Shaping an Antibody Interface Against 21K

The target is 21K from Gammaproteobacteria, possibly a single domain of the protein: MDSSQLPKLGEGDYYWKDLMGCQVVTTEGYGLGKVIDMMETGSNDVLVIKANLKDAFGIKERLVPFLDGQVIKKVDLATRTIEVDWDPGF

The starting binder is an antibody Fv: VH: EVQLVESGGGLVQPDGSLRLSCAVSGYTDLNSYFMNWIRQAPGKGLEWVASVLFDLFKRYNPSVKGRITISRDDSKNTFYLQMNSLRAEDTAVYYCARSSVSSTRKGFDVWGQGTLVTVSS VL: DIQLTQSPSSLSASVGDRVTITCRASQSITFGSRNSLNWYQQKPGKAPKLLIYAASTLQSGVPSRFSGSGSGTDFTLTISSLQPEDFATYYCQQHYSSINTFGQGTKVEIK

In silico complex, binder last:
Amino acid sequence: MDSSQLPKLGEGDYYWKDLMGCQVVTTEGYGLGKVIDMMETGSNDVLVIKANLKDAFGIKERLVPFLDGQVIKKVDLATRTIEVDWDPGF
Amino acid sequence: EVQLVESGGGLVQPDGSLRLSCAVSGYTDLNSYFMNWIRQAPGKGLEWVASVLFDLFKRYNPSVKGRITISRDDSKNTFYLQMNSLRAEDTAVYYCARSSVSSTRKGFDVWGQGTLVTVSS
Amino acid sequence: DIQLTQSPSSLSASVGDRVTITCRASQSITFGSRNSLNWYQQKPGKAPKLLIYAASTLQSGVPSRFSGSGSGTDFTLTISSLQPEDFATYYCQQHYSSINTFGQGTKVEIK
């Protein structure tokens, strides 16, 4: 069973403040960094992620779209972790 | 079934401009796919040109930097390639293709038929 | 940019032959267990068709005589028993970073 419990941001049940500081990890276990901001777009909200200092791809900041189910696989506010299906080199 | 149809190709003079369109038909969640432009000069191999998701996540081949802009009209199922300062080496068939946002399924799995751009004096 | 070099540039083979095409990347395109390498078939006058993604995963609808293998910098496309409809040009493509590149292509001709 996938994580159908993940709430969509656009459905109004979560505030940006609740996602701040969450660790973002890929489904393959790679740490993308920490959420430092959210962006609104015409299509979807976007996580702004500060990458770890020794990032394997040399990236300092990542944008990850908040696409529930497609990209966002799990949001665990108790552990402050967001699991994503996202290419770490993008 | 998802289909992609390119249009807007044709004959253009050097230094000219051209806008290509890629129309998407059939059921698809466009937010789950990058849209890409790939070109092929006559008798040559494939060259990736640009990618876009949401008209926000954009990437370009360095060879076209500053001359080409990819975009998406959020109100339509249509993607564009604006080409400026065209050169003879831009002569090619231009394909649009989609790729999943999923990191494990990033192949270009649906392609259009291509549209020919000819840059000649 | 990550350059991909295919070998050979062209080959001739008979129906039933086992055909092997290699793709070498100028740097590793593997991260953990993920291989950012795809293979395409293109017939004259047609758009390319995805055969294999993630180095070894067969795209839906592609015959099982096609297979892919490799990791790091060295990747292989194999056709186990060449068929007349396999006459085409084959391309590898990487997406390890935000810049995509293709190999130069391998033309497979039937003797």

The site on the target combines a hydrophobic surface (Val46, Leu63, Pro65, Leu67, Trp86 and Phe90) with acidic loop residues (Glu28, Asp85 and Asp87), and extends to Tyr30 and Phe57. Antibody residues are labelled heavy or light and numbered sequentially along each chain. All structures and effects here come from computer prediction, and real binding may differ.

The starting antibody serves as the working design, and the first variant is heavy Phe34→Leu + heavy Phe57→Leu + light Phe31→Arg. Heavy Phe34 rests on target Trp86 and Phe90, heavy Phe57 spans the surface from Val46 to Phe90, and light Phe31 meets Tyr30, Ala56 and Phe57. Predicted binding is reduced. Heavy Leu34 retains only target Phe90, heavy Leu57 only Leu63, and light Arg31 loses Ala56. Thinner hydrophobic coverage is a plausible cause, though no single mutation can be blamed.

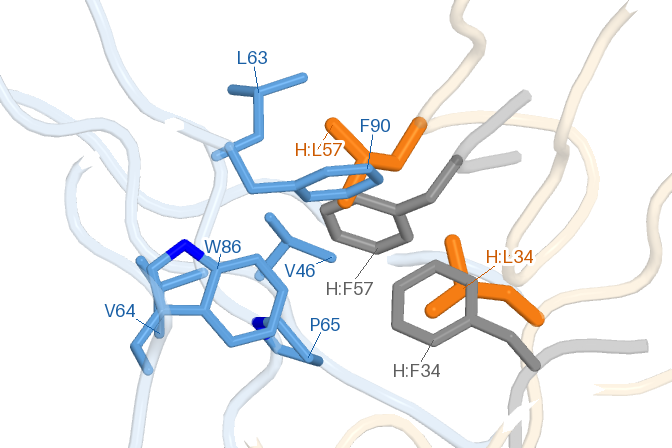
Heavy Phe57→Leu and Phe34→Leu near target Val46, Leu63, Trp86 and Phe90, with old side chains gray, new ones orange and target residues blue. These views use one predicted model apiece and draw its polar contacts as dashes; the text goes by what most predictions agree on, which may be fewer bonds.

Heavy Phe34→Leu + heavy Phe57→Met + heavy Ser103→Thr replaces the same two heavy-chain rings, along with a serine that hydrogen-bonds to target Asp85 and lies against Trp86 and Asp87. The predicted loss is large. The model cannot place this antibody reliably, so there are no contacts to explain it.

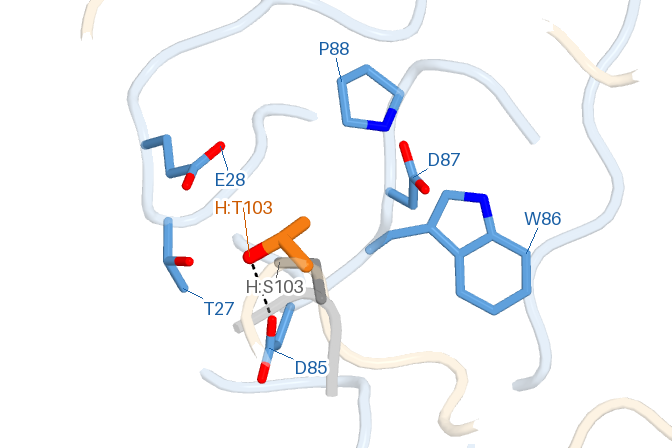
Heavy Ser103→Thr beside target Asp85, Trp86 and Asp87.

Heavy Phe34→Ile + light Ser97→Pro changes the ring on target Trp86 and Phe90 and a serine that grazes Gly89. The variant comes out behind in the prediction. Light Pro97 reaches target Phe57, but heavy Ile34, like leucine before it, misses Trp86. An aromatic ring may be needed to span both target side chains.

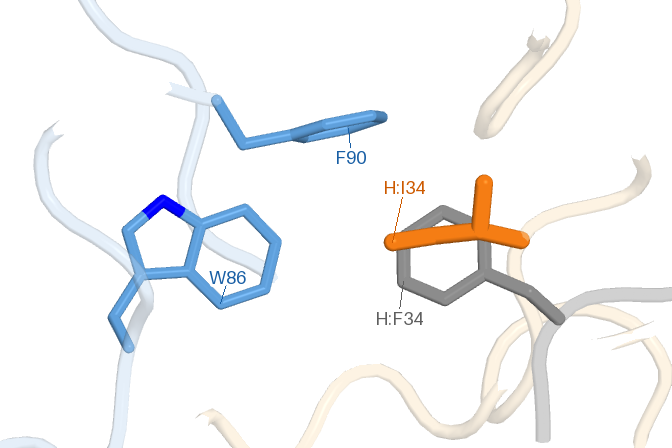
Heavy Phe34→Ile with target Trp86 and Phe90.

In heavy Asn31→Met + heavy Phe57→Trp + light Ser97→Lys, the phenylalanine covers the hydrophobic surface, while the asparagine only skims target Ser43, Asn44 and Leu67 and the serine skims Gly89. The modelled interface deteriorates. Heavy Met31 meets target Leu67 and light Lys97 meets Phe57, but heavy Trp57 holds just Leu63 and Phe90. The larger ring may fit this surface poorly.

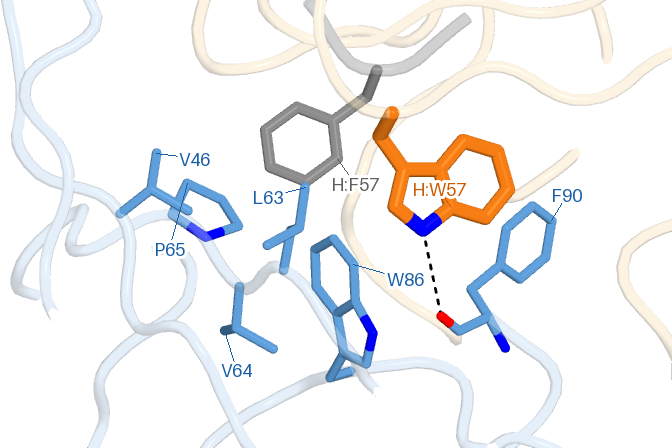
Heavy Phe57→Trp among target Val46, Leu63, Pro65, Trp86 and Phe90.

Light Phe31→Leu alters only the ring lying against target Tyr30, Ala56 and Phe57. Predicted binding is improved, and this becomes the working design. The leucine keeps target Tyr30 and trades the others for Pro88, while heavy Lys106 gains a salt bridge to Asp87. A smaller nonpolar side chain may let the antibody settle closer to that target loop.

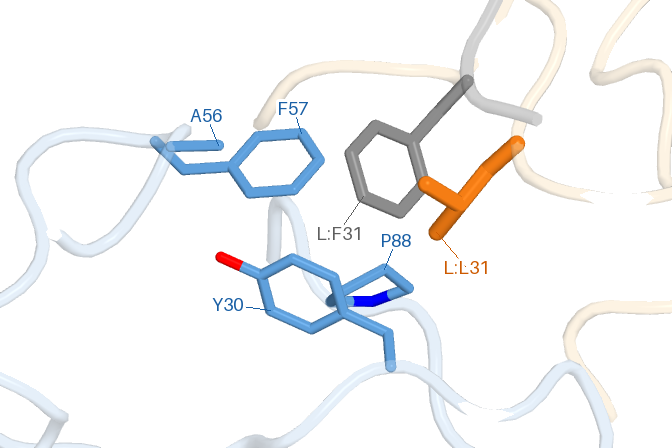
Light Phe31→Leu with target Tyr30, Ala56, Phe57 and Pro88.

Heavy Phe57→Glu + light Tyr96→Ile removes one ring from the hydrophobic surface and another from target Phe57. Predicted binding falls sharply, and no dependable arrangement of the complex emerges. Burying a carboxylate among nonpolar groups is generally costly, but the tyrosine's loss could also contribute.

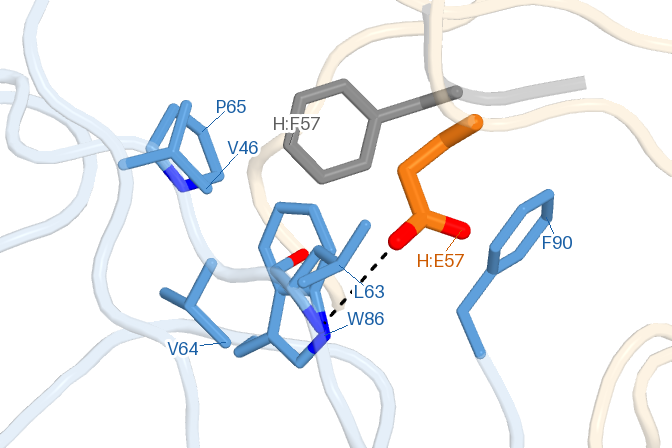
Heavy Phe57→Glu amid target Val46, Leu63, Trp86 and Phe90.

Heavy Lys106→Asn replaces the lysine paired with target Asp87. The result is a predicted loss. Shorter and uncharged, asparagine hardly reaches the aspartate, which suggests that the salt bridge is useful.

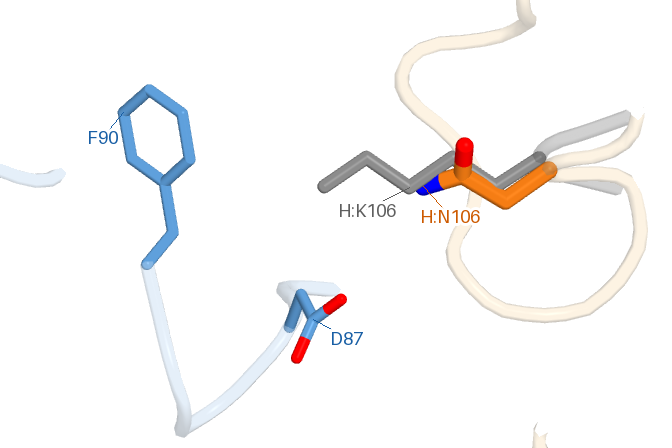
Heavy Lys106→Asn near target Asp87 and Phe90.

Light Ser36→Tyr enlarges a residue that has no consistent contact with the target. The modelled interface improves, and the mutation is kept. The ring lies against target Asp87 and Pro88, apparently filling unused space. Nearby, heavy Ser103 shifts a hydrogen bond from target Asp85 to Asp87, and the backbone of heavy Thr104 bonds to Asp85.

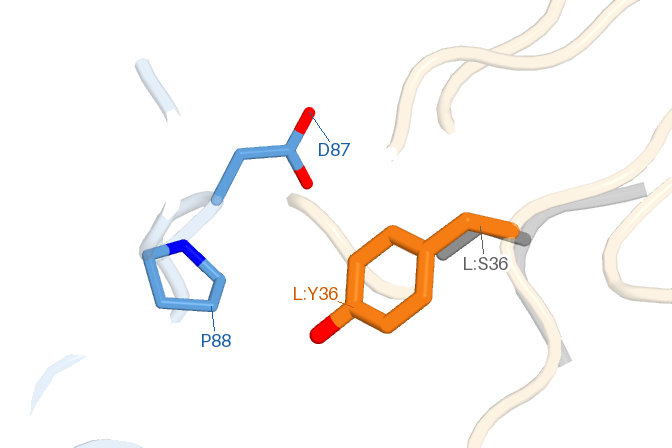
Light Ser36→Tyr beside target Asp87 and Pro88.

Heavy Phe57→Ile + light Ser98→Pro changes the ring on the hydrophobic surface and a serine that touches target Phe90 and shares a backbone hydrogen bond with Gly89. This variant comes out ahead in the prediction, and both mutations join the working design. Heavy Ile57 keeps target Val46, Leu63 and Phe90, while heavy Leu53 and Phe54 pick up Pro65 and Val46, respectively. Light Pro98 gives up the hydrogen bond but meets target Phe57. Redistributed packing may explain the gain, which cannot be assigned to either mutation alone.

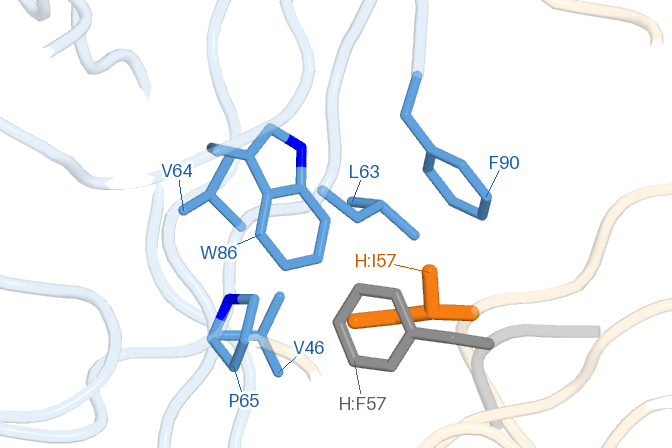
Heavy Phe57→Ile with target Val46, Leu63, Pro65, Trp86 and Phe90.

Heavy Arg59→Leu replaces a side chain that lies along target Phe90 and hydrogen-bonds to its backbone. A large predicted loss follows. Leucine still touches the ring but cannot make the bond, and heavy Ile57 loses target Val46 and Phe90. Arginine's reach and polar tip probably help position this part of the antibody.

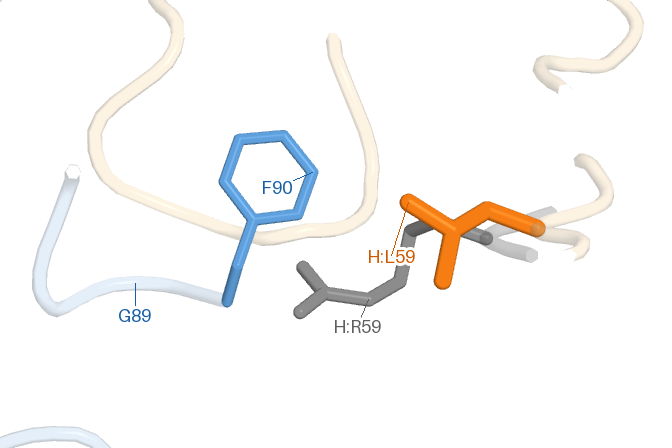
Heavy Arg59→Leu near target Gly89 and Phe90.

Heavy Leu56→Asn puts an amide in place of a side chain now resting on target Met39 and Val46. Predicted binding is reduced. The asparagine makes only glancing contacts, and heavy Ser103 loses a backbone hydrogen bond with target Asp85. A polar group seems a poor match for these nonpolar neighbors.

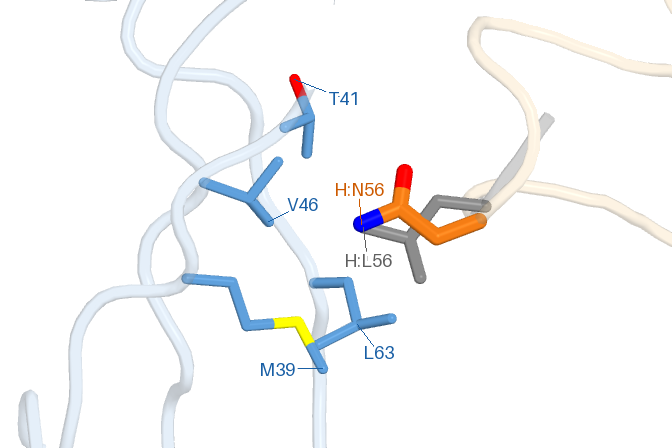
Heavy Leu56→Asn with target Met39, Thr41, Val46 and Leu63.

Heavy Leu53→Thr shortens the residue that meets target Pro65. The variant falls far behind in the prediction, with no trustworthy placement on the target. That one contact hardly explains so large an effect; the leucine may also support its own loop.

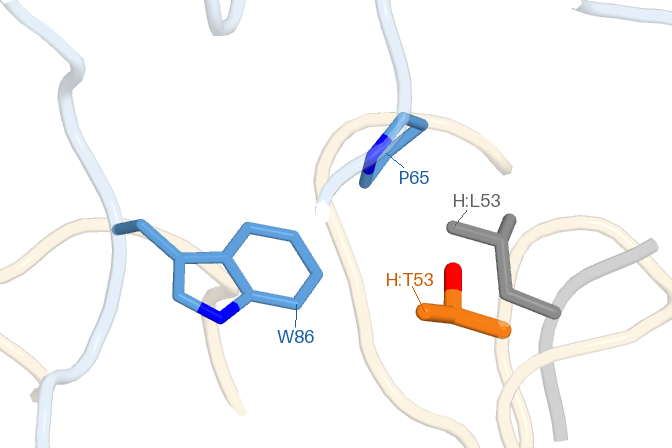
Heavy Leu53→Thr near target Pro65 and Trp86.

Heavy Ser102→His + light Tyr36→His + light Ser97→Thr alters, respectively, a hydrogen bond partner of target Asp85, the ring on Asp87 and Pro88, and a residue that brushes Phe57 and Gly89. The modelled interface deteriorates markedly. Heavy His102 keeps the bond and adds target Gln70, and light Thr97 stays peripheral, but light His36 loses Pro88 and scarcely reaches Asp87. Losing the tyrosine's packing is a likely contributor.

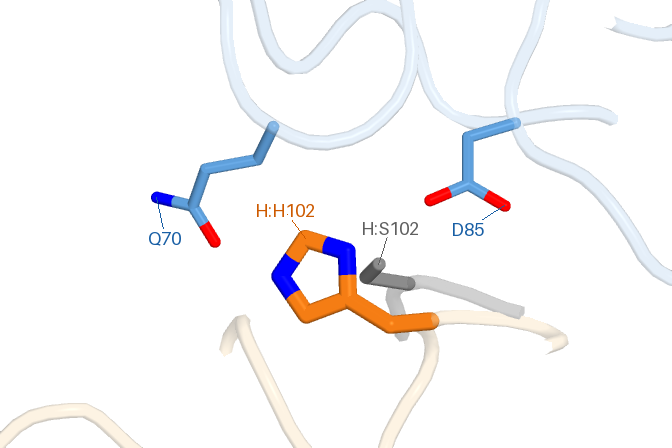
Heavy Ser102→His with target Gln70 and Asp85.

Light Arg34→Gln + light Tyr36→Glu + light Pro98→Leu replaces an arginine salt-bridged to target Glu28 and Asp85, the tyrosine on Asp87 and Pro88, and the proline on Phe57. Predicted binding is greatly reduced. Light Leu98 finds target Ile59 and a backbone bond to Gly89, but light Gln34 forms neither salt bridge, and light Glu36 sits close to the like-charged Asp87. Lost attraction and added repulsion probably act together.

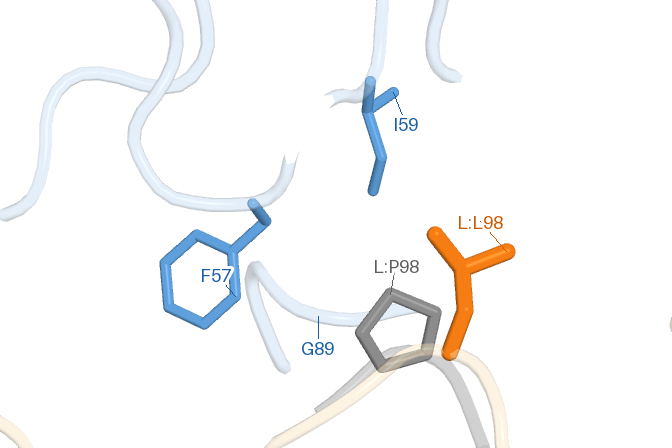
Light Pro98→Leu near target Phe57, Ile59 and Gly89.

In heavy Ser32→Leu + heavy Thr104→Ser + light Ser97→Gly, the heavy serine hydrogen-bonds to target Gln70, the threonine bonds to Asp85, and the light serine grazes Phe57 and Gly89. There is a predicted gain, and all three mutations are retained. Heavy Leu32 lies against target Leu67 and Gln70, while heavy Ser102 switches its hydrogen bond from Asp85 to the Gln70 backbone. Heavy Ser104 and light Gly97 preserve their predecessors' contacts. The leucine's packing is an attractive explanation, but it is not tested alone.

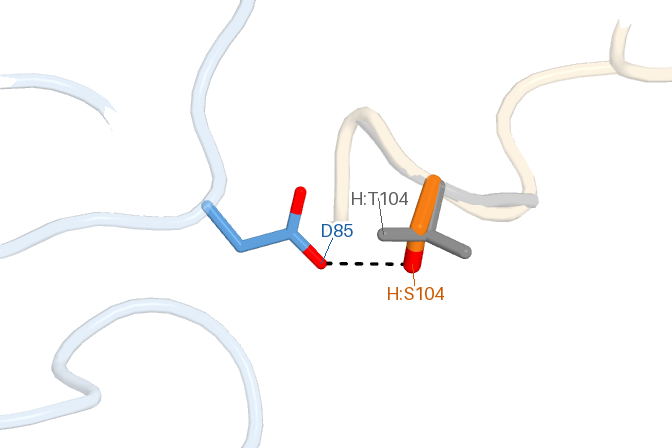
Heavy Thr104→Ser beside target Asp85.

This variant is the best overall, with a confidently modelled interface and predicted binding far better than at the start. It carries heavy Ser32→Leu + Phe57→Ile + Thr104→Ser and light Phe31→Leu + Ser36→Tyr + Ser97→Gly + Ser98→Pro.

Its sequence is: VH: EVQLVESGGGLVQPDGSLRLSCAVSGYTDLNLYFMNWIRQAPGKGLEWVASVLFDLIKRYNPSVKGRITISRDDSKNTFYLQMNSLRAEDTAVYYCARSSVSSSRKGFDVWGQGTLVTVSS VL: DIQLTQSPSSLSASVGDRVTITCRASQSITLGSRNYLNWYQQKPGKAPKLLIYAASTLQSGVPSRFSGSGSGTDFTLTISSLQPEDFATYYCQQHYGPINTFGQGTKVEIK

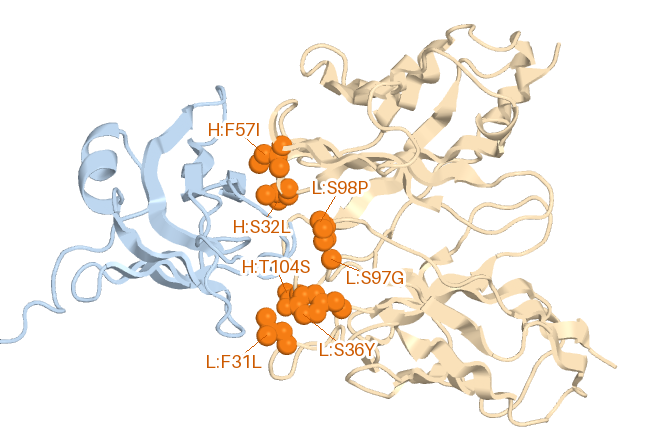
The final complex, with the target pale blue, the antibody pale orange and side chains that differ from the start as orange spheres.

Over the target's hydrophobic surface, the predictions favor well-fitted nonpolar side chains: heavy Leu53 on Pro65, heavy Leu56 on Met39 and Val46, and heavy Ile57 on Leu63 and Phe90, with heavy Phe54 and Leu32 covering Leu67. Beside target Phe90, they favor aromatic heavy Phe34, which also reaches Trp86, and heavy Arg59, although the arginine's hydrogen bond is absent from the final model.

Around target Glu28, Asp85 and Asp87, the predictions favor positive charge from light Arg34 and heavy Lys106, alongside hydrogen bonds from heavy Ser103 and Ser104. Light Leu31 and Tyr36, each supported by a single mutation, cover target Pro88, while light Tyr96 and Pro98 meet target Phe57. The changes to avoid, as far as the predictions show, are polar substitutions on the hydrophobic surface, loss of the heavy Phe34 ring or of the basic residues, and negative charge near target Asp87.